The target is a PaaI family thioesterase from Paenibacillus.

Target sequence: MSNEQILRWDEIKERAQTSFWGYLGCELVHADEKEVVVRLDAKDHHLNMMGIVNGGVLSSLLDNTMGIAATAYKQDQNIVTGSLNVNFLRPMKLGILEARAHVTHATKRVLTIQGTIVNEQGELGTMATGTFHVRSPRAGG

Starting binder sequence: FKIFTPLGELNLLMMQIGRLAKRIDPDELADFLASIEGKTTEEAVPIAADFLNEQGDKSGAEDAANN

Predicted complex (target, then binder):
Amino acid sequence: MSNEQILRWDEIKERAQTSFWGYLGCELVHADEKEVVVRLDAKDHHLNMMGIVNGGVLSSLLDNTMGIAATAYKQDQNIVTGSLNVNFLRPMKLGILEARAHVTHATKRVLTIQGTIVNEQGELGTMATGTFHVRSPRAGG
Amino acid sequence: FKIFTPLGELNLLMMQIGRLAKRIDPDELADFLASIEGKTTEEAVPIAADFLNEQGDKSGAEDAANN
Repeated sequence: MSNEQILRWDEIKERAQTSFWGYLGCELVHADEKEVVVRLDAKDHHLNMMGIVNGGVLSSLLDNTMGIAATAYKQDQNIVTGSLNVNFLRPMKLGILEARAHVTHATKRVLTIQGTIVNEQGELGTMATGTFHVRSPRAGG
Repeated sequence: FKIFTPLGELNLLMMQIGRLAKRIDPDELADFLASIEGKTTEEAVPIAADFLNEQGDKSGAEDAANN
């Protein structure tokens, strides 16, 4: 019955800042049911010892971006990642990374989402496909 | 610490309000939508945030009264 929590906006922002989203340094640029855009200013702490952006950082950026796309498409907070397949096409370096994601296919309980990351020059460096699952309302478990 | 651009923030606020839509008084929702019509993104953000907070405060009071 009473299975939804309504957080104040400042609490939602604080959770975003103190969670992995904030730790990674993500900035939501745009979100609607057609496309989600997230920006990450890659800094030294995002790089591996060879001076390129860590593959885990790129994968996490895509997962976060796709998760928002799933939520915007279904408008359901109970979305969880099912799978993520990432292809690293070229080394990505310091500076602005722009991730984009959109839903390519949807069933009642499963969304298939594609995403990309481009650098400041608009060059494609990373791409992925993921599946996202709609879970039952929390009260139903 | 920027976590949202103004547009991203508004988009997320509208998604949160949309999840509450069936619990929101239809007249209040219509008034809110009218209040942001024609506003810039930067102007709409605080209005949407206040509206979301108001709906959350009302829901919390209702839950407490029902317990």

All structures here are computed, so every effect on binding is a prediction rather than a measurement.

Problem: Is Ile3→Asn in the binder predicted to be harmful or helpful?

Solution: Very harmful, apparently. Ile3, in the binder's opening loop, rests against target Lys13, Ala16, Gln17 and Trp21. The mutant has no reliable bound position, perhaps because this design cannot spare that packing. The starting binder remains the reference, the best design so far, on which each mutant is built.

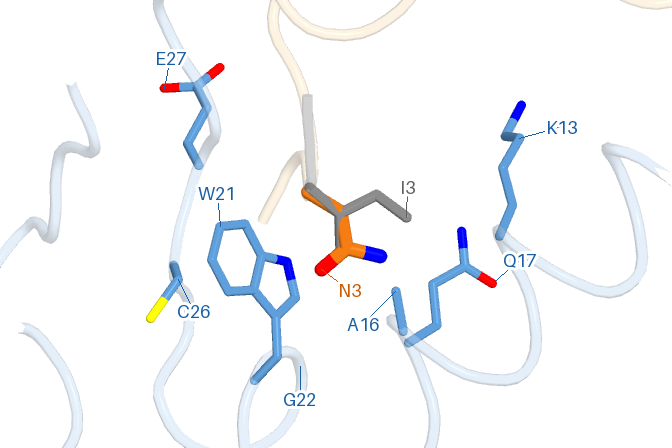
Ile3→Asn, with the old side chain gray, the new one orange and target residues, including Gln17 and Trp21, blue. The close-ups each come from a single predicted structure, whose polar contacts are dashed; the text counts only contacts that most of the models share.

Problem: Is the Gly56→Val mutant's predicted binding stronger or weaker?

Solution: Much stronger. Gly56, in helix 3, only grazes target Ile6, whereas valine lies against Ile6, Leu7 and Arg8. The added nonpolar contact with this target loop probably outweighs the loss of binder Glu9's salt bridge to target Lys13. This mutant becomes the reference.

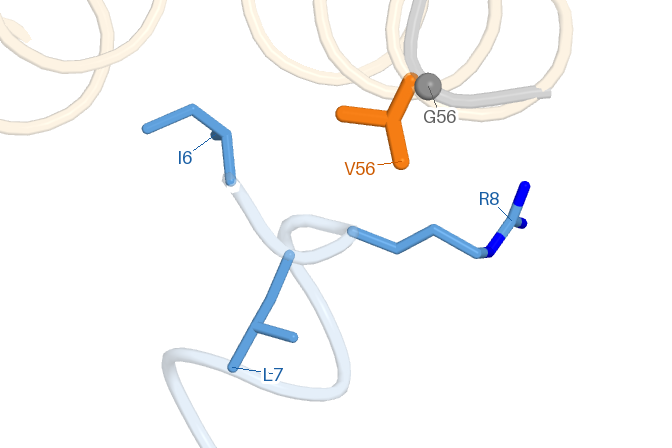
Gly56→Val beside target Ile6, Leu7 and Arg8.

Problem: Is Phe4→Tyr + Arg19→Glu predicted to improve on the reference?

Solution: No, it is a large step backward. In the reference, loop residue Phe4 touches target Trp9 and Leu28, and Arg19 in helix 1 touches target Ile6. The mutant cannot be placed with confidence. A hydroxyl in a nonpolar spot or the charge reversal could be responsible.

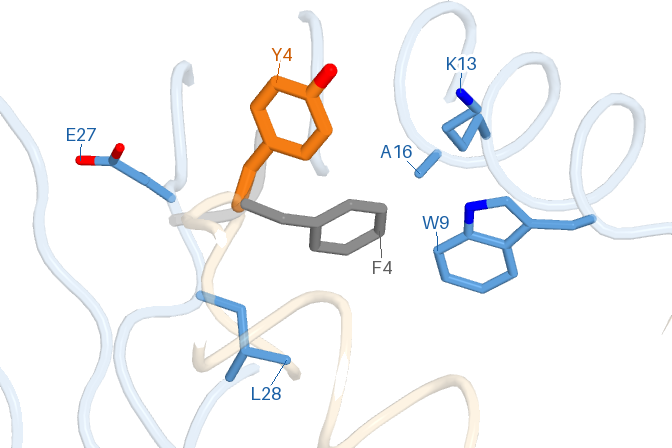
Phe4→Tyr overlaid on the earlier pose, near target Trp9 and Leu28.

Problem: Should I worry that Asn11→Val might wreck binding?

Solution: Yes, binding is predicted to worsen sharply. Asn11, in helix 1, hydrogen-bonds to target His30 and the backbone of Ala31. Valine's side chain can make neither bond, which may be why no convincing complex emerges.

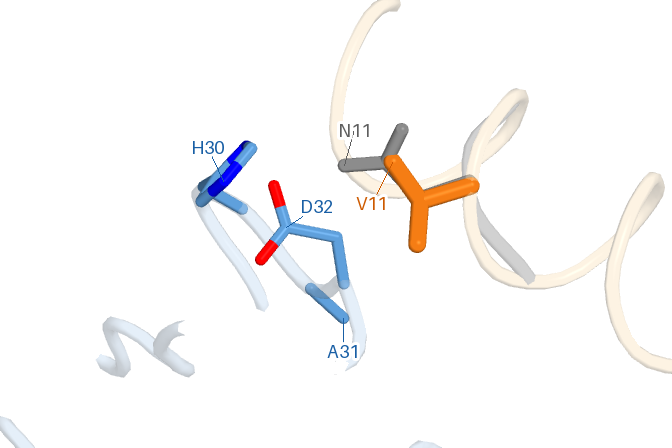
Asn11→Val overlaid on the earlier pose, near target His30 and Ala31.

Problem: What happens to binding when the binder carries Ile3→Tyr + Ala49→Lys?

Solution: Predicted binding deteriorates. Tyr3 reaches target Gly22 but gives up contact with Lys13 and a backbone hydrogen bond to Trp21. In helix 3, Lys49 touches target Trp9 as alanine did. The cost may come from the lost bond or from a charge beside that ring.

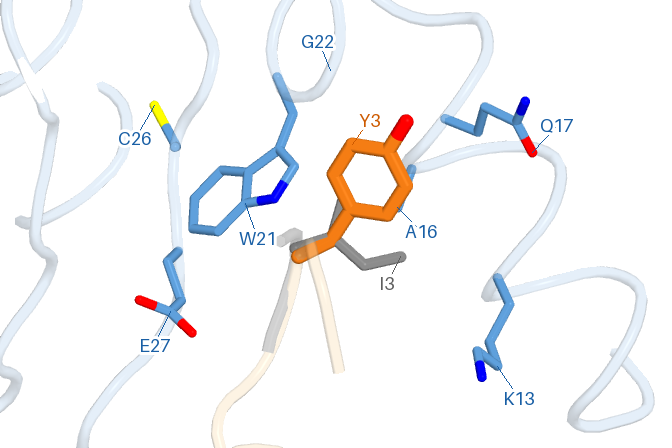
Ile3→Tyr beside target Gln17, Trp21 and Gly22.

Problem: Can Asp57→Trp be regarded as beneficial for engaging the target?

Solution: No, it is predicted to be detrimental. Asp57, in helix 3, forms a salt bridge with target Arg8, while tryptophan finds no lasting partner. A charge pair seems to be given up for nothing in return.

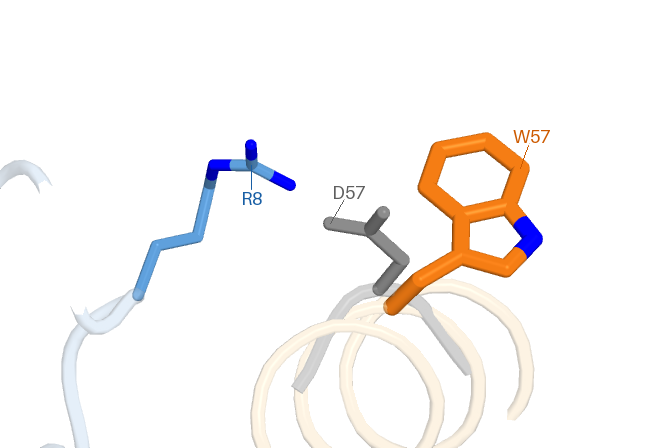
Asp57→Trp beside target Arg8.

Problem: Is Met15→Gln harmful or helpful?

Solution: Very harmful, by prediction. Met15, in helix 1, sits against Thr71 and Ala72 of a target helix, and the mutant has no dependable placement. Glutamine is similar in length, but its polar amide probably suits this patch less well than methionine's greasy tip.

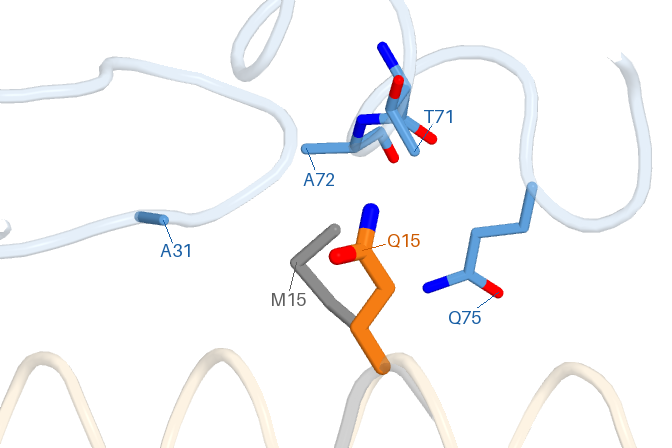
Met15→Gln overlaid on the earlier pose, near target Thr71 and Ala72.

Problem: Which word fits the modelled binding of Arg19→Trp + Val56→Leu, stronger or weaker?

Solution: Weaker, by a wide margin. Trp19 keeps target Ile6 and adds Thr71 and Gln75, but Leu56 loses target Leu7, and binder Gln16 leaves target Ile12. Although binder Glu9 regains its salt bridge, the bulkier pair may seat the helices less well. Neither mutation can be blamed alone.

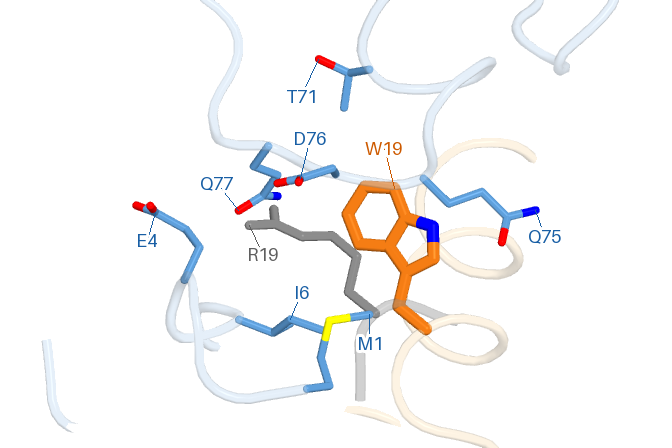
Arg19→Trp beside target Ile6, Thr71 and Gln75.

Problem: Is the Thr5→Tyr mutant expected to be an improvement on the reference?

Solution: No, it is a big step back. Loop residue Thr5 uses its hydroxyl to hydrogen-bond to the backbone of target Leu28 and Val29. Tyrosine still lies along that strand but loses these side-chain bonds, presumably because its hydroxyl sits too far out. Binder Ile3 also loses its backbone bond to target Trp21.

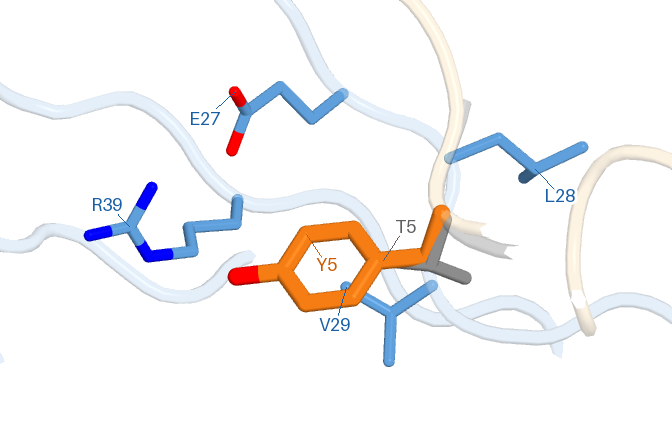
Thr5→Tyr beside target Glu27, Leu28 and Val29.

Problem: I'm worried Met15→Tyr might spoil binding. Should I be?

Solution: Yes, binding is predicted to fall steeply. Tyrosine touches target Ala31 instead of Thr71 and Ala72, and binder Ile3 comes away from target Lys13 and Trp21. The rigid ring may not fit where flexible methionine does, shifting the binder.

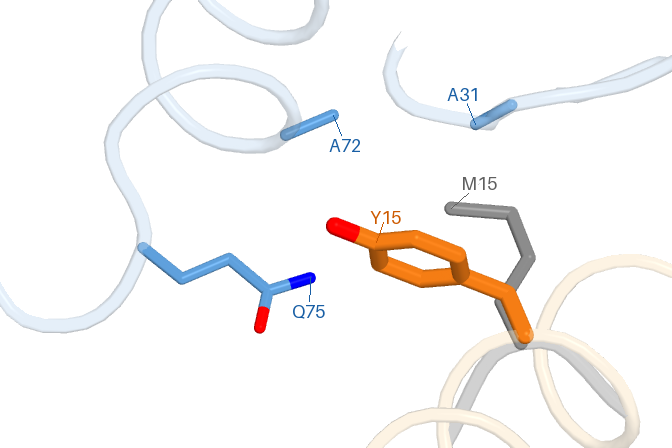
Met15→Tyr near target Ala31 and Ala72, with the old binder overlaid on the new pose.

Problem: What becomes of binding with Phe4→Ile?

Solution: It deteriorates greatly in the prediction. Phe4 lies against target Trp9 and Leu28, and with isoleucine the binder's position becomes uncertain. Being nonpolar is apparently not enough, and the reach and flat face of the ring probably matter.

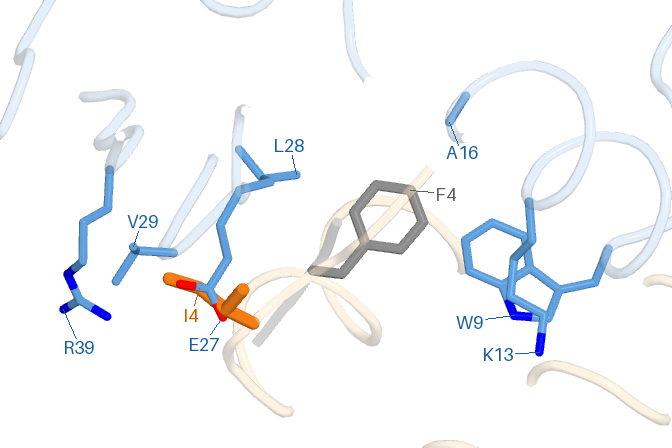
Phe4→Ile overlaid on the earlier pose, near target Trp9 and Leu28.

Problem: Can Asn11→Leu + Met15→Leu be considered beneficial?

Solution: No, it is predicted to be highly detrimental. No trustworthy complex is left to inspect. Leucine cannot reproduce Asn11's hydrogen bonds to target His30 and Ala31, and its branched shape may not match Met15's fit on target Thr71 and Ala72. The two effects cannot be separated.

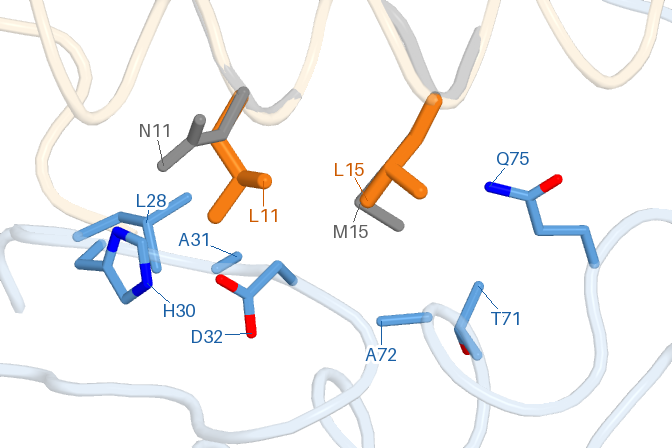
Asn11→Leu + Met15→Leu overlaid on the earlier pose, near target His30, Ala31, Thr71 and Ala72.

Problem: Is Gly8→Ala + Asn11→Phe expected to harm or help?

Solution: To harm, and badly. Gly8, in helix 1, shares a backbone hydrogen bond with target Val29, whereas alanine touches Leu28 without that bond. Phe11 spreads over target Ala31, Asp32 and Ala72 but lacks asparagine's hydrogen bonds. Extra packing seems a poor substitute for polar pairing along this strand.

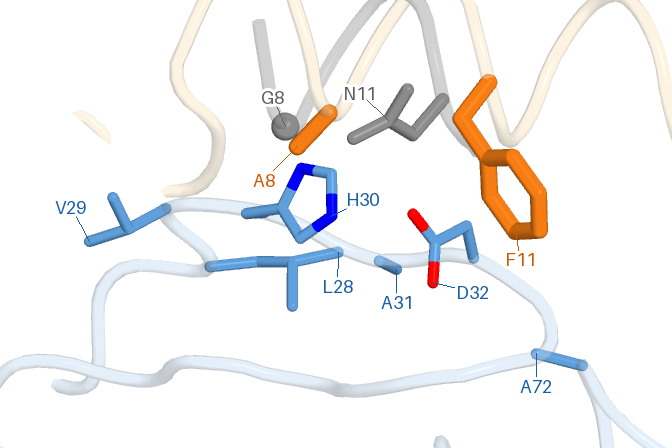
Gly8→Ala + Asn11→Phe beside target Leu28, Val29, His30 and Ala31.

Problem: Is computed binding stronger or weaker with Phe1→Ser + Gly60→Arg?

Solution: Stronger. Gly60, in helix 3, has no stable contact, while arginine forms a salt bridge with target Glu11. Binder position 1 only brushes target Gln17 either way, so the bridge is the likelier cause, though it is not tested alone. Binder Arg19 also gains a hydrogen bond to target Gln77, and binder Glu9 loses one to target Trp9. Both mutations join the reference.

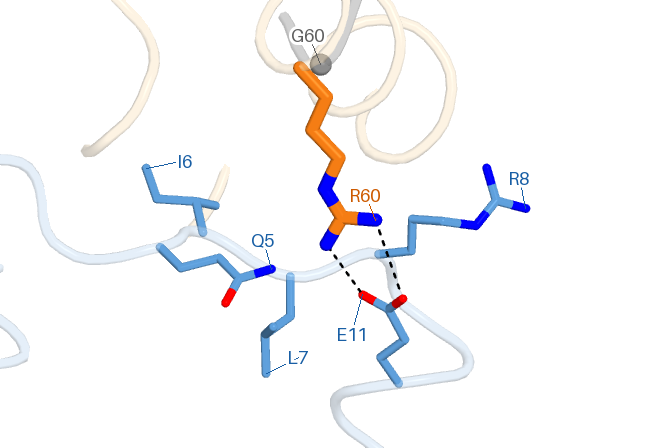
Gly60→Arg beside target Arg8 and Glu11.

Problem: Is Leu7→Asn + Asn53→Ala predicted to do better than the reference?

Solution: No, it does far worse. In helix 1, Asn7 trades leucine's packing against target His30 for hydrogen bonds to His30 and the Val29 backbone. In helix 3, Ala53 still touches target Arg8 but drops the bond to the Trp9 backbone, and binder Leu52 loses target Trp9. The losses evidently outweigh the new bonds, though either mutation could be at fault.

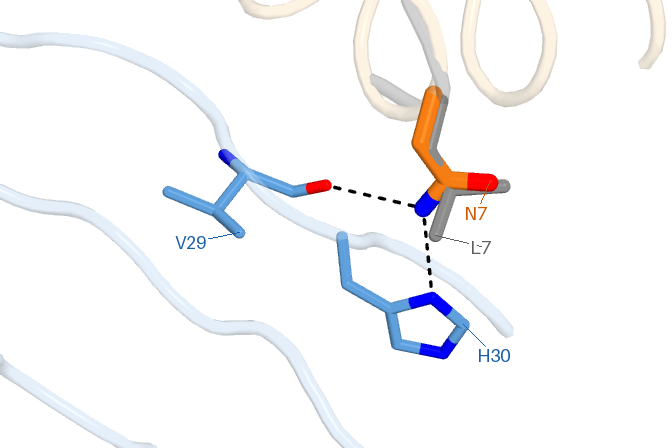
Leu7→Asn beside target Val29 and His30.

Problem: Is there reason to fear for binding with Met15→Tyr + Leu52→Val?

Solution: Yes, it is predicted to worsen severely. Met15 covers target Thr71 and Ala72, and Leu52 in helix 3 touches target Trp9, but the mutant settles into no clear position. Tyr15 has already fared badly alone, so the shorter valine's share is unknown.

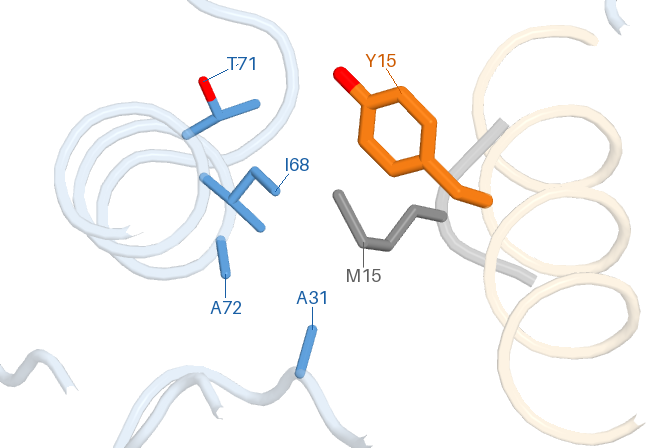
Met15→Tyr beside target Ile68, Thr71 and Ala72.

Problem: How does binding respond to Ile3→His + Phe4→Met?

Solution: Modelled binding deteriorates greatly. Together, Ile3 and Phe4 cover target Trp9, Lys13, Ala16, Gln17, Trp21 and Leu28, and the mutant cannot be reliably placed. Losing the phenyl ring is a plausible cause, given Phe4→Ile, but histidine may contribute.

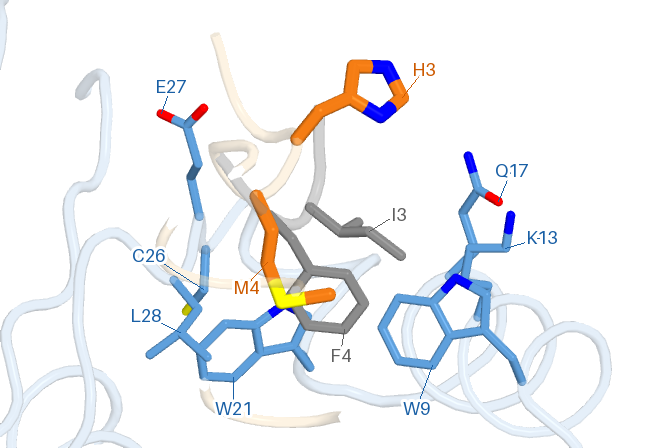
Ile3→His + Phe4→Met overlaid on the earlier pose, near target Trp9, Trp21 and Leu28.

Problem: Can Ile3→Asn, made on the current reference, be regarded as beneficial?

Solution: Yes, it is predicted to be beneficial. Asn3 gives up isoleucine's packing on target Lys13 and Gln17, keeps the backbone bonds, and adds side-chain hydrogen bonds to target Gln17 and Trp21. Binder Arg19 also gains a bond to the backbone of target Gln75. The same mutation is very harmful in the starting binder, which lacks Ser1, Val56 and Arg60. Perhaps a firmer hold by helix 3 lets asparagine settle into its bonds. The mutation is kept.

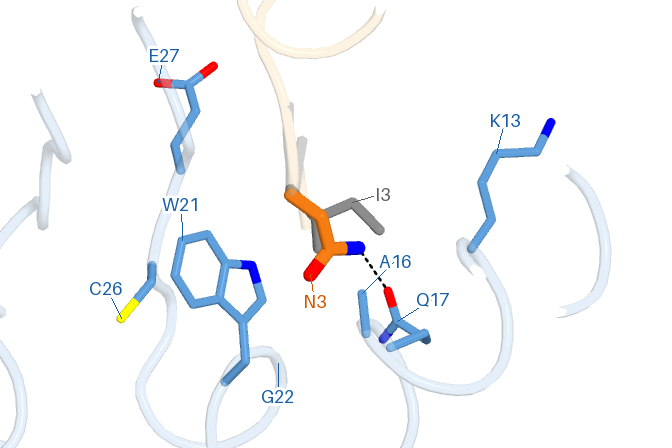
Ile3→Asn beside target Ala16, Gln17 and Trp21.

The best design overall carries Phe1→Ser + Ile3→Asn + Gly56→Val + Gly60→Arg. Its interface is modelled with confidence, and it is predicted to bind far better than the start.

Final binder sequence: SKNFTPLGELNLLMMQIGRLAKRIDPDELADFLASIEGKTTEEAVPIAADFLNEQVDKSRAEDAANN

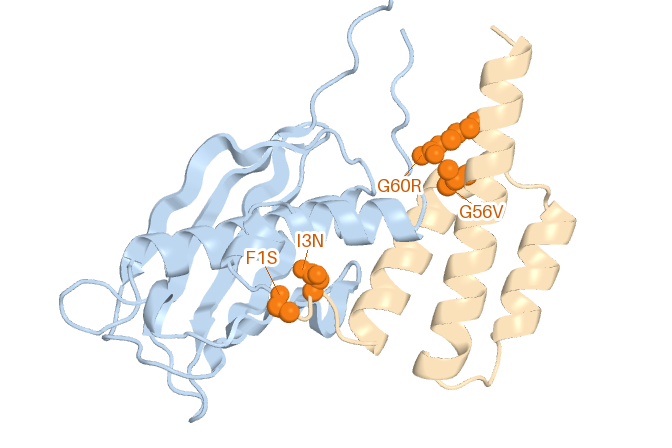
The whole final complex, with the target pale blue, the binder pale orange and side chains that differ from the start as orange spheres.

The predictions favor a binder that hydrogen-bonds along the target strand from Leu28 to Ala31, using a short hydroxyl at Thr5, a bare backbone at Gly8 and an amide at Asn11. Beside these they favor nonpolar side chains of particular shapes: Phe4's ring against target Trp9 and Leu28, and flexible Met15 against target Thr71 and Ala72. Binder Leu12, Leu13, Ala49 and Leu52 also surround target Trp9, while binder Asn53 bonds to its backbone.

In helix 3, they favor compact Val56 on the target loop from Ile6 to Arg8, along with complementary charges: Asp57 for target Arg8 and, probably, Arg60 for target Glu11. Asparagine at binder position 3 is favored only with the other retained mutations in place. The predictions argue against trading hydrogen bonds or a salt bridge for bulk, removing the ring at position 4, or putting glutamine or tyrosine at position 15.